# A nanobody against the oxidase ustYa

A phenylalanine on a loop of the target, the oxidase ustYa from Agaricomycetes, met all three CDRs of the starting nanobody. Helices supplied most of the remaining site.

Target sequence: MSIHDVLTKHGMFIFVLFNILLTSWRLGNAFLPSQFRRNLNGESSRPYSYLGDDYPLDYPLGDLDAVAMTLQESVHFTLNGSDPVVTAEWESIAAHPDGFGRTRLGPDHRLFVMTFYHQLHCIWKFQQALVDRNDPTASEHHVQHCLNYLRQTFMCEAADSVEEGDFMTRDFEQDRIGDTLVCRDWGKVYDVLDEAYAGWEQWSKKWN

Starting nanobody: EVQLVESGGGLVQAGGSLRLSCVASGISVRSNPLAWYRQPPGNERDWVATIFGSYITYADSVKGRFTVSRDNAKNTLYLQMNSLEPEDTATYYCWDMFDDIWGQGTLVTVSS

A model of the two together, with the target as the first chain:
């Protein structure tokens, strides 16, 4: 048996083993989920591309301070649709921030919508429907969508604040001051979205 | 499909008046935030006015001279322009801010 025959046999064997190992390594990498790759690198180690599913589930607000809100039966935001002050109050919850809950993220200015704004828009639509059942902007289909959206997003949040007593027996007309909640500083969300819209508007002017 | 069609532009002498119309389809002028913009020849678009429900705002350069209004039954937005000056010469556009849809524009020329 020549030395060439031995080297050829061992070379073939090593080559076959190398290909098996390379194939196994490639298959292992191919089946690693994209979520697992992000975990290995950490979210803070690279920015999002905003292509396909590569975007954060939450808007990148940073840390928000806590603020207190005492719930109360306000004399504002009533159902008196003939009062122009009441109409303006309700419209104000949808008139802000600039961009109307739409925001653009990433290098291609990909469009996203904030759930915070969408919820407020839905409540405004309910008020419109209660004031005028024939309002074309608050159609039955639109109101049904808003009911489902709010139900699901409230369940998603699963707010865990406690309230004293039983709300089913409370006389809200006489006892108008409710519990105090600890909230995220939602006013800063408006500031952030106003700034984002101003930036997109300048970009849009330049390139349109 | 959302469409906006402006009309009412033309040639007018300084000091004169014009009323522009923007007829909307596919949206409601009652509820959508709408704006008037203008583009002077060779320049960028300038904001003129915005209307959303009962909120109406104007650029300082037109405040007191221009008035925005709407007719919900005709689904039409209006821009009443009074005391026109040569600097008001531009193509005027209406903009549906919710859907990011622009009209084709209508040319206003103010002669001295």
């Amino acid at each position: 048996m020549s030395i060439h025959d031995v080297l050829t046999k061992h070379g073939m064997f090593i080559f076959v083993l190398f290909n098996i190992l390379l194939t196994s390594w490639r298959l292992g990498n191919a089946f690693l989920p994209s979520q697992f790759r992000r975990n290995l690198n950490g979210e803070s180690s690279r920015p999002y591309s905003y292509l396909g599913d590569d975007y954060p589930l939450d808007y990148p607000l940073g840390d928000l301070d806590a603020v207190a809100m005492t719930l109360q039966e306000s004399v504002h935001f009533t159902l008196n649709g003939s009062d122009p002050v009441v109409t303006a109050e309700w419209e104000s919850i949808a008139a802000h921030p600039d961009g109307f809950g739409r925001t653009r993220l990433g290098p291609d200015h990909r469009l996203f919508v904030m759930t915070f704004y969408h919820q407020l828009h839905c409540i405004w639509k309910f008020q419109q429907a209660l004031v005028d059942r024939n309002d074309p902007t608050a159609s039955e289909h639109h109101v049904q969508h808003c009911l489902n959206y709010l139900r699901q997003t409230f369940m998603c949040e699963a707010a865990d604040s406690v309230e004293e007593g039983d709300f089913m027996t409370r006389d809200f007309e006489q006892d108008r001051i409710g519990d105090t909640l600890v909230c995220r500083d939602w006013g800063k969300v408006y500031d952030v979205l106003d700034e984002a819209y101003a930036g997109w508007e300048q970009w849009s002017k330049k390139w349109n | 499909e959302v469409q906006l069609v402006e009309s009412g532009g033309g040639l007018v002498q300084a000091g004169g008046s014009l009323r522009l119309s923007c007829v909307a389809s596919g949206i409601s002028v009652r509820s959508n935030p709408l704006a008037w913009y203008r583009q002077p020849p060779g320049n960028e678009r300038d904001w003129v006015a915005t209307i959303f429900g009962s909120y109406i705002t104007y650029a300082d350069s037109v405040k007191g001279r221009f008035t925005v209004s709407r007719d919900n039954a005709k689904n039409t937005l209006y821009l009443q322009m009074n005391s026109l000056e040569p600097e008001d010469t531009a193509t005027y556009y209406c903009w549906d801010m919710f859907d990011d849809i622009w009209g084709q524009g209508t040319l206003v020329t103010v002669s001295s």

Every structure and binding outcome here came from computation, and none was measured. Residues are numbered sequentially along each chain, not by an antibody scheme.

At the start, binder Pro33, Phe52, Met97 and Phe98 gathered around that phenylalanine, target Phe100. CDR2 lay along the target helix bearing Glu91 and Ala95, and framework Tyr37 hydrogen-bonded to target Glu201. Each design was compared with its parent, the best design up to that point.

## CDR3 at the Phe100 loop

Relative to the parent, F98A in CDR3 was predicted to disfavor complex formation. Binder Phe98 had rested against target Phe100 and Arg102, and with alanine the nanobody could not be placed reliably. A methyl group probably could not replace a ring suited to both an aromatic neighbor and the flat face of an arginine.

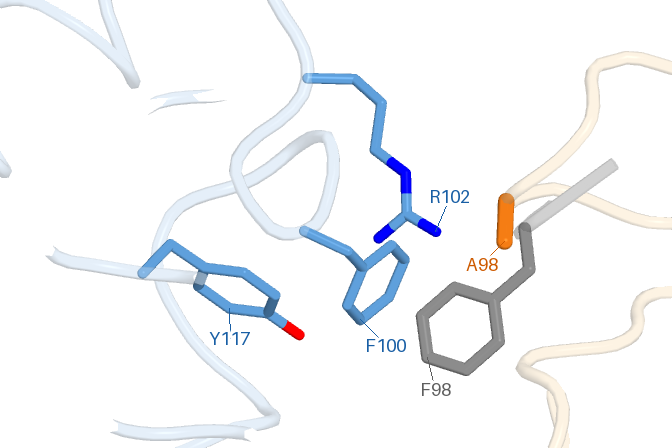
F98A beside target Phe100, Arg102 and Tyr117, with the old side chain gray, the new one orange and target residues blue. The close-ups each come from a single predicted structure, whose polar contacts are dashed; the text goes by what most predictions agree on, which may be fewer bonds.

## CDR2 along the Glu91 helix

The modelled grip of the Y55W design neither tightened nor loosened, and the parent stayed. Tryptophan kept the tyrosine's packing against target Glu91, Ser92 and Ala95 but lost its hydrogen bond to the Ala88 backbone, while binder Arg30 gained contact with target Thr137. That hydrogen bond seemed to count for little.

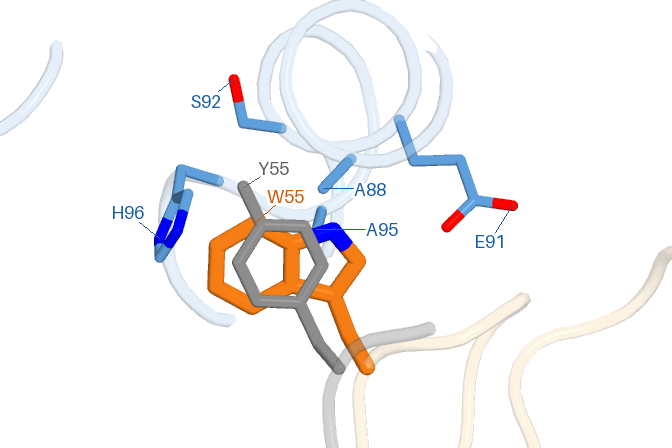
Y55W with target Ala88, Glu91, Ser92, Ala95 and His96.

The predicted affinity of the G53Y design was higher than the parent's. Glycine had only grazed target Glu91, whereas tyrosine packed against both Glu91 and Trp124, and binder Tyr55 also reached target His96. The ring probably filled space that glycine had left empty. G53Y was carried forward.

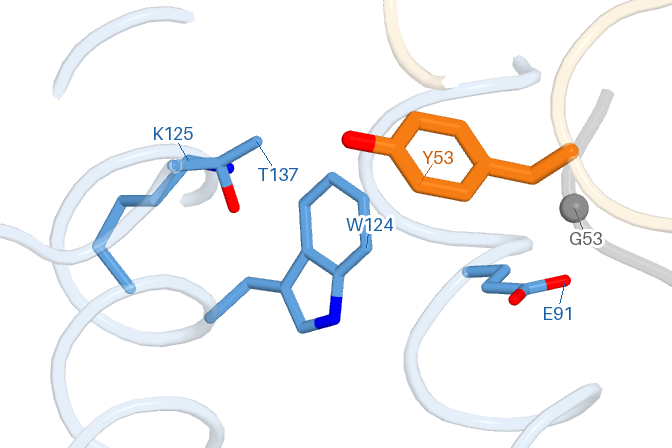
G53Y with target Glu91, Trp124, Lys125 and Thr137.

Per the model, binding after F52L moved downward. Leucine touched target Ala94, Ala95 and Phe100, as phenylalanine had, but the pose shifted. Binder Tyr55 traded packing on target His96 for Ala88, binder Trp95 traded target Trp200 for Glu201, and binder Asp100 met target Trp200. The flat ring may have seated the nanobody better than a branched chain could.

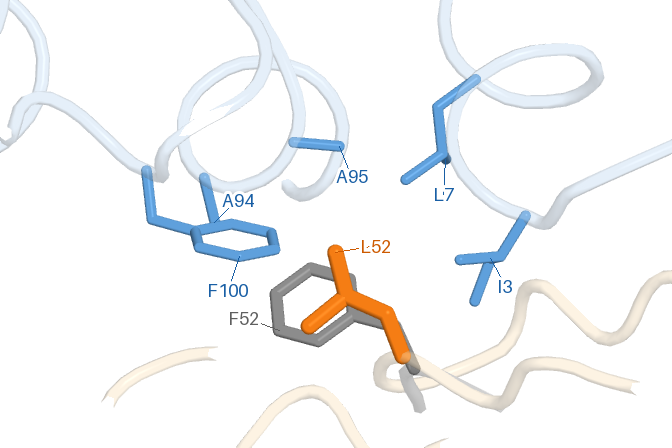
F52L, with the old binder laid onto the new pose, and target Ala94, Ala95 and Phe100.

Y53P was predicted to disfavor complex formation strongly. The tyrosine that had leaned on target Glu91 and Trp124 was gone, and no dependable pose emerged. Proline also restricts the backbone, so it may have distorted CDR2.

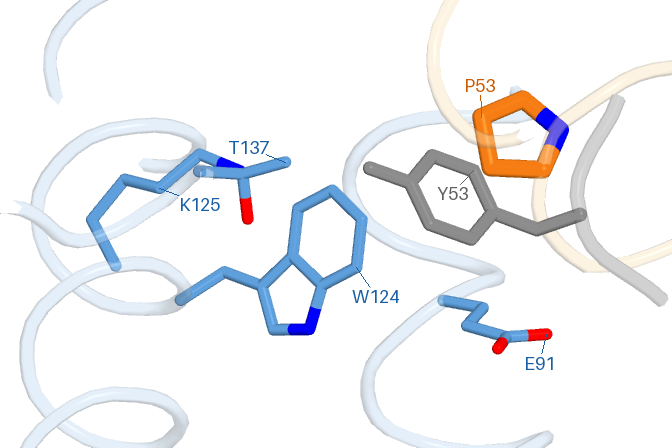
Y53P, laid onto the parent's pose, with target Glu91, Trp124 and Lys125.

The computed grip of the F52M design loosened sharply. The parent's ring had covered target Ala94, Ala95 and Phe100, but with methionine the nanobody's placement became uncertain. A flexible hydrophobic chain was apparently no substitute for a rigid one.

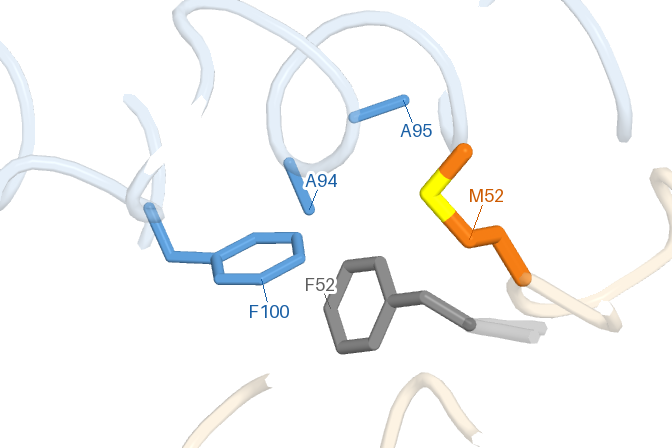
F52M with target Ala94, Ala95 and Phe100.

With Y55I, predicted affinity was much higher than the parent's. Isoleucine kept the packing on target Glu91 and Ser92, giving up Ala95, His96 and the hydrogen bond to Ala88. In the framework, Tyr37 gained packing on target Glu201, and Arg45 met target Lys205 and hydrogen-bonded to the Asn208 backbone, although binder Trp95 left target Trp200. A smaller side chain may have let the whole nanobody settle more favorably. Y55I joined G53Y in the parent.

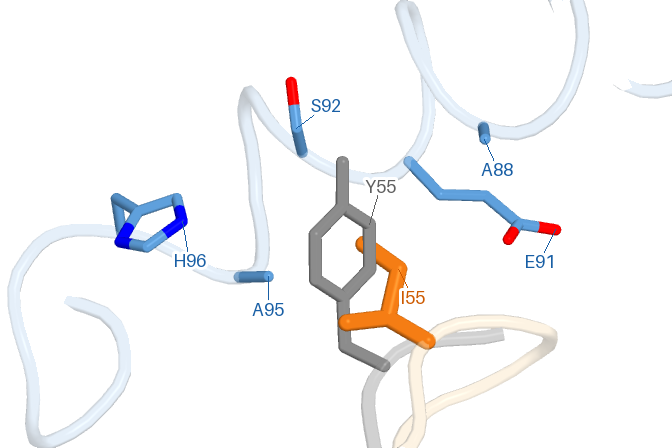
Y55I with target Ala88, Glu91, Ser92, Ala95 and His96.

Modelled binding after S54K moved neither up nor down. Serine had hydrogen-bonded to target Glu91 through backbone and side chain, while lysine only brushed Glu91, Gln128 and Asp135. Binder Phe52 also lost target Trp124, and binder Ile55 lost target Ser92. A positive charge near acidic residues may have offset these losses. Serine was retained.

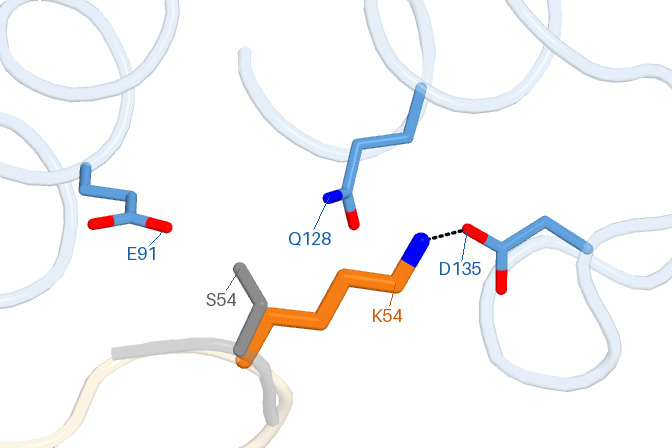
S54K, with the old binder laid onto the new pose, and target Glu91, Gln128 and Asp135.

Relative to the parent, I55W was computed to disfavor the complex heavily. Tryptophan added packing on target Ala95 and His96 and a hydrogen bond to the Ala88 backbone, much like the earlier tyrosine. However, binder Arg45 and Trp95 lost their packing on target Lys205 and Glu201, respectively, and binder Asp100 lost its hydrogen bond to target Ser204. Bulk here seemed to buy local contacts at the expense of those elsewhere.

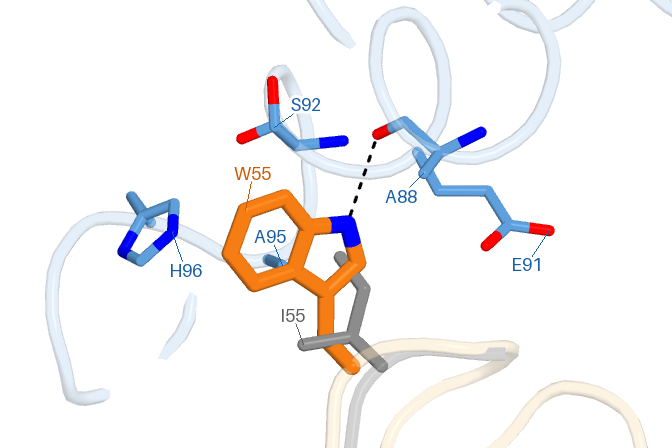
I55W with target Ala88, Glu91, Ser92, Ala95 and His96.

The predicted grip of the F52H design loosened greatly. Phenylalanine in this parent had touched target Ala94, Ala95, Phe100 and Trp124, and histidine yielded no trustworthy pose. Its smaller, polar ring probably suited this nonpolar patch poorly.

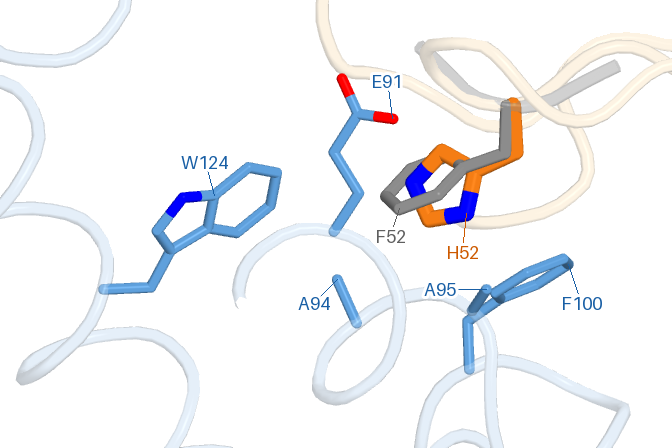
F52H with target Ala94, Ala95, Phe100 and Trp124.

## CDR3 against the C-terminal helix

The expected affinity of the W95S design was lower than the parent's. Binder Trp95 had lain against target Tyr197 and Glu201, whereas serine made no lasting contact. Binder Tyr37 also lost its packing on target Glu201, and binder Trp102 lost its hydrogen bond to target Ser204 and its packing on Lys205. The large indole seemed to help hold its neighbors against this helix.

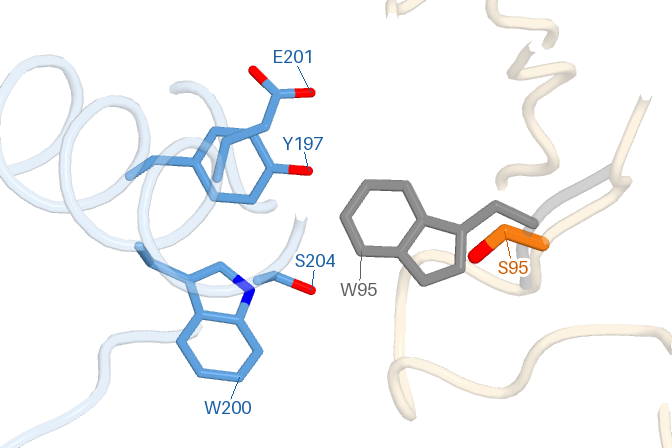
W95S with target Tyr197, Trp200, Glu201 and Ser204.

## CDR2 at the Ala94 and Ala95 patch

Per the model, binding after F52L, now made in the parent carrying Ile55, moved far downward. The ring's contacts with target Ala94, Ala95, Phe100 and Trp124 gave way to an unresolved pose. The penalty exceeded that of the earlier leucine design, suggesting that a mutation's cost depended on the surrounding sequence.

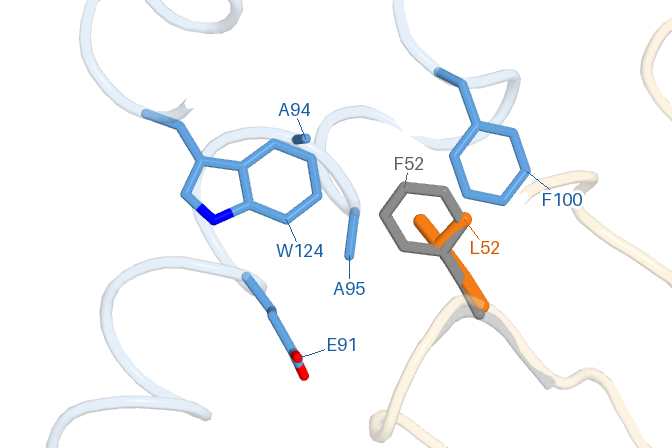
F52L, laid onto the parent's pose, with target Ala94, Ala95, Phe100 and Trp124.

## CDR1 near Pro136

R30I was predicted to disfavor complex formation by a wide margin. Binder Arg30, which began in a salt bridge with target Asp135, packed against Pro136 in this parent, and isoleucine merely skimmed target Thr137. Binder Phe52, Ile55 and Trp95 lost contact with target Trp124, Ser92 and Tyr197, respectively. The local contact alone did not explain so large a drop.

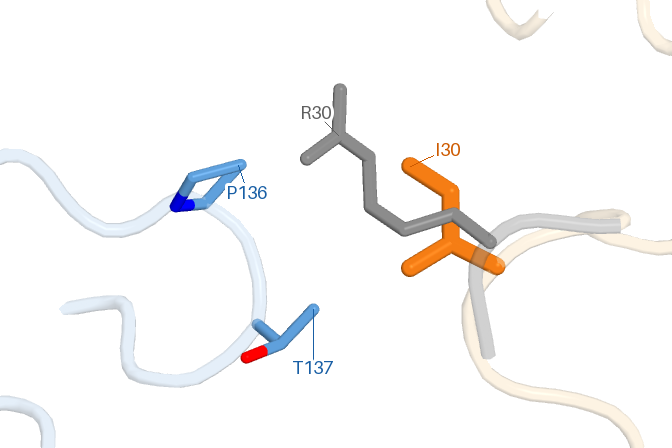
R30I with target Pro136 and Thr137.

## CDR3 and CDR2 around Phe100

The modelled grip of the M97P design tightened. Methionine had packed against target Phe100, while proline made only glancing contact with Phe100, Arg104, Tyr197 and Trp200. The backbone of binder Phe98 gained a hydrogen bond to target Arg104, and binder Trp102 gained packing on target Ser204. Proline may have held CDR3 in a shape that served its neighbors. M97P was carried forward.

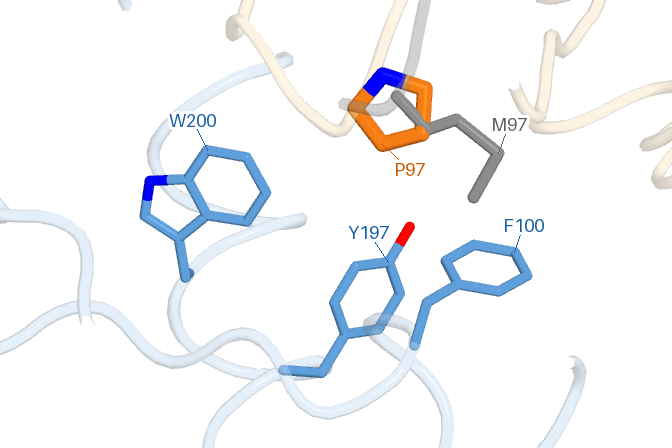
M97P with target Phe100, Tyr197 and Trp200.

The predicted affinity of the F52V design was lower than that of this new parent. Valine kept contact with target Ala95 and Phe100 but not Ala94, which binder Tyr53 picked up. The short side chain probably underfilled the patch, and phenylalanine stayed.

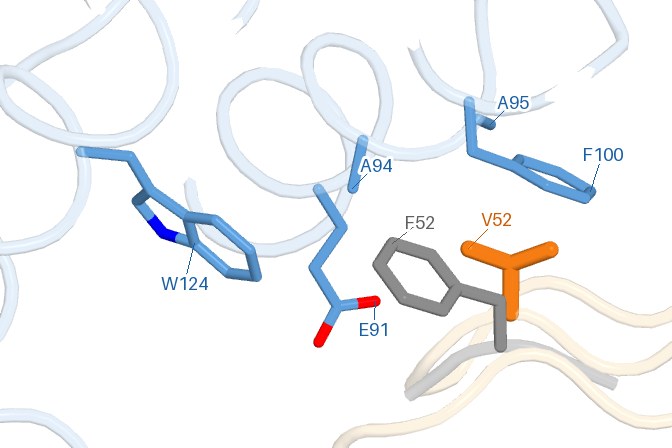
F52V with target Ala94, Ala95, Phe100 and Trp124.

## The whole interface

The best design was G53Y/Y55I/M97P, with a confidently modelled interface and predicted binding far better than at the start.

Final nanobody: EVQLVESGGGLVQAGGSLRLSCVASGISVRSNPLAWYRQPPGNERDWVATIFYSIITYADSVKGRFTVSRDNAKNTLYLQMNSLEPEDTATYYCWDPFDDIWGQGTLVTVSS

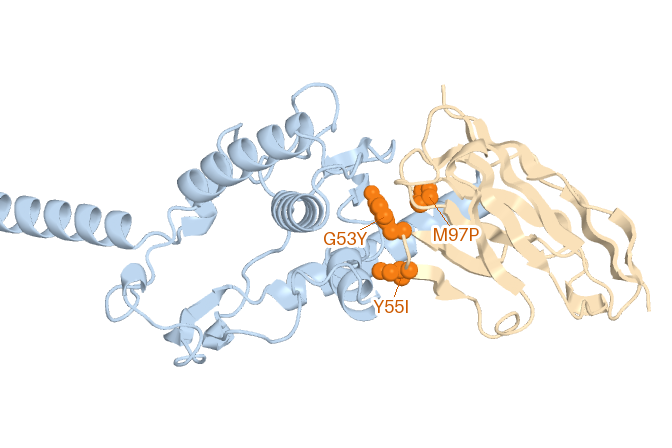
The final complex, with the target pale blue, the binder pale orange and the side chains of G53Y/Y55I/M97P as orange spheres.

The predictions favored aromatic binder residues at the main contacts: Phe52 on target Ala94, Ala95 and Phe100; Tyr53 on target Glu91 and Trp124, with a hydrogen bond to Lys125; Phe98 on target Phe100 and Arg102; and Trp95 on target Tyr197, Trp200 and Glu201. Binder Tyr37, Arg45, Asp100 and Trp102 added hydrogen bonds along the target's C-terminal end, though none was mutated.

Elsewhere on the binder, the predictions favored compact isoleucine at 55, proline at 97 and arginine at 30, and accepted serine or lysine at 54. They argued against leucine, methionine, histidine or valine at 52, proline at 53, isoleucine at 30, small side chains at 95 or 98, and large rings at 55, even though those rings touched more of the neighboring helix.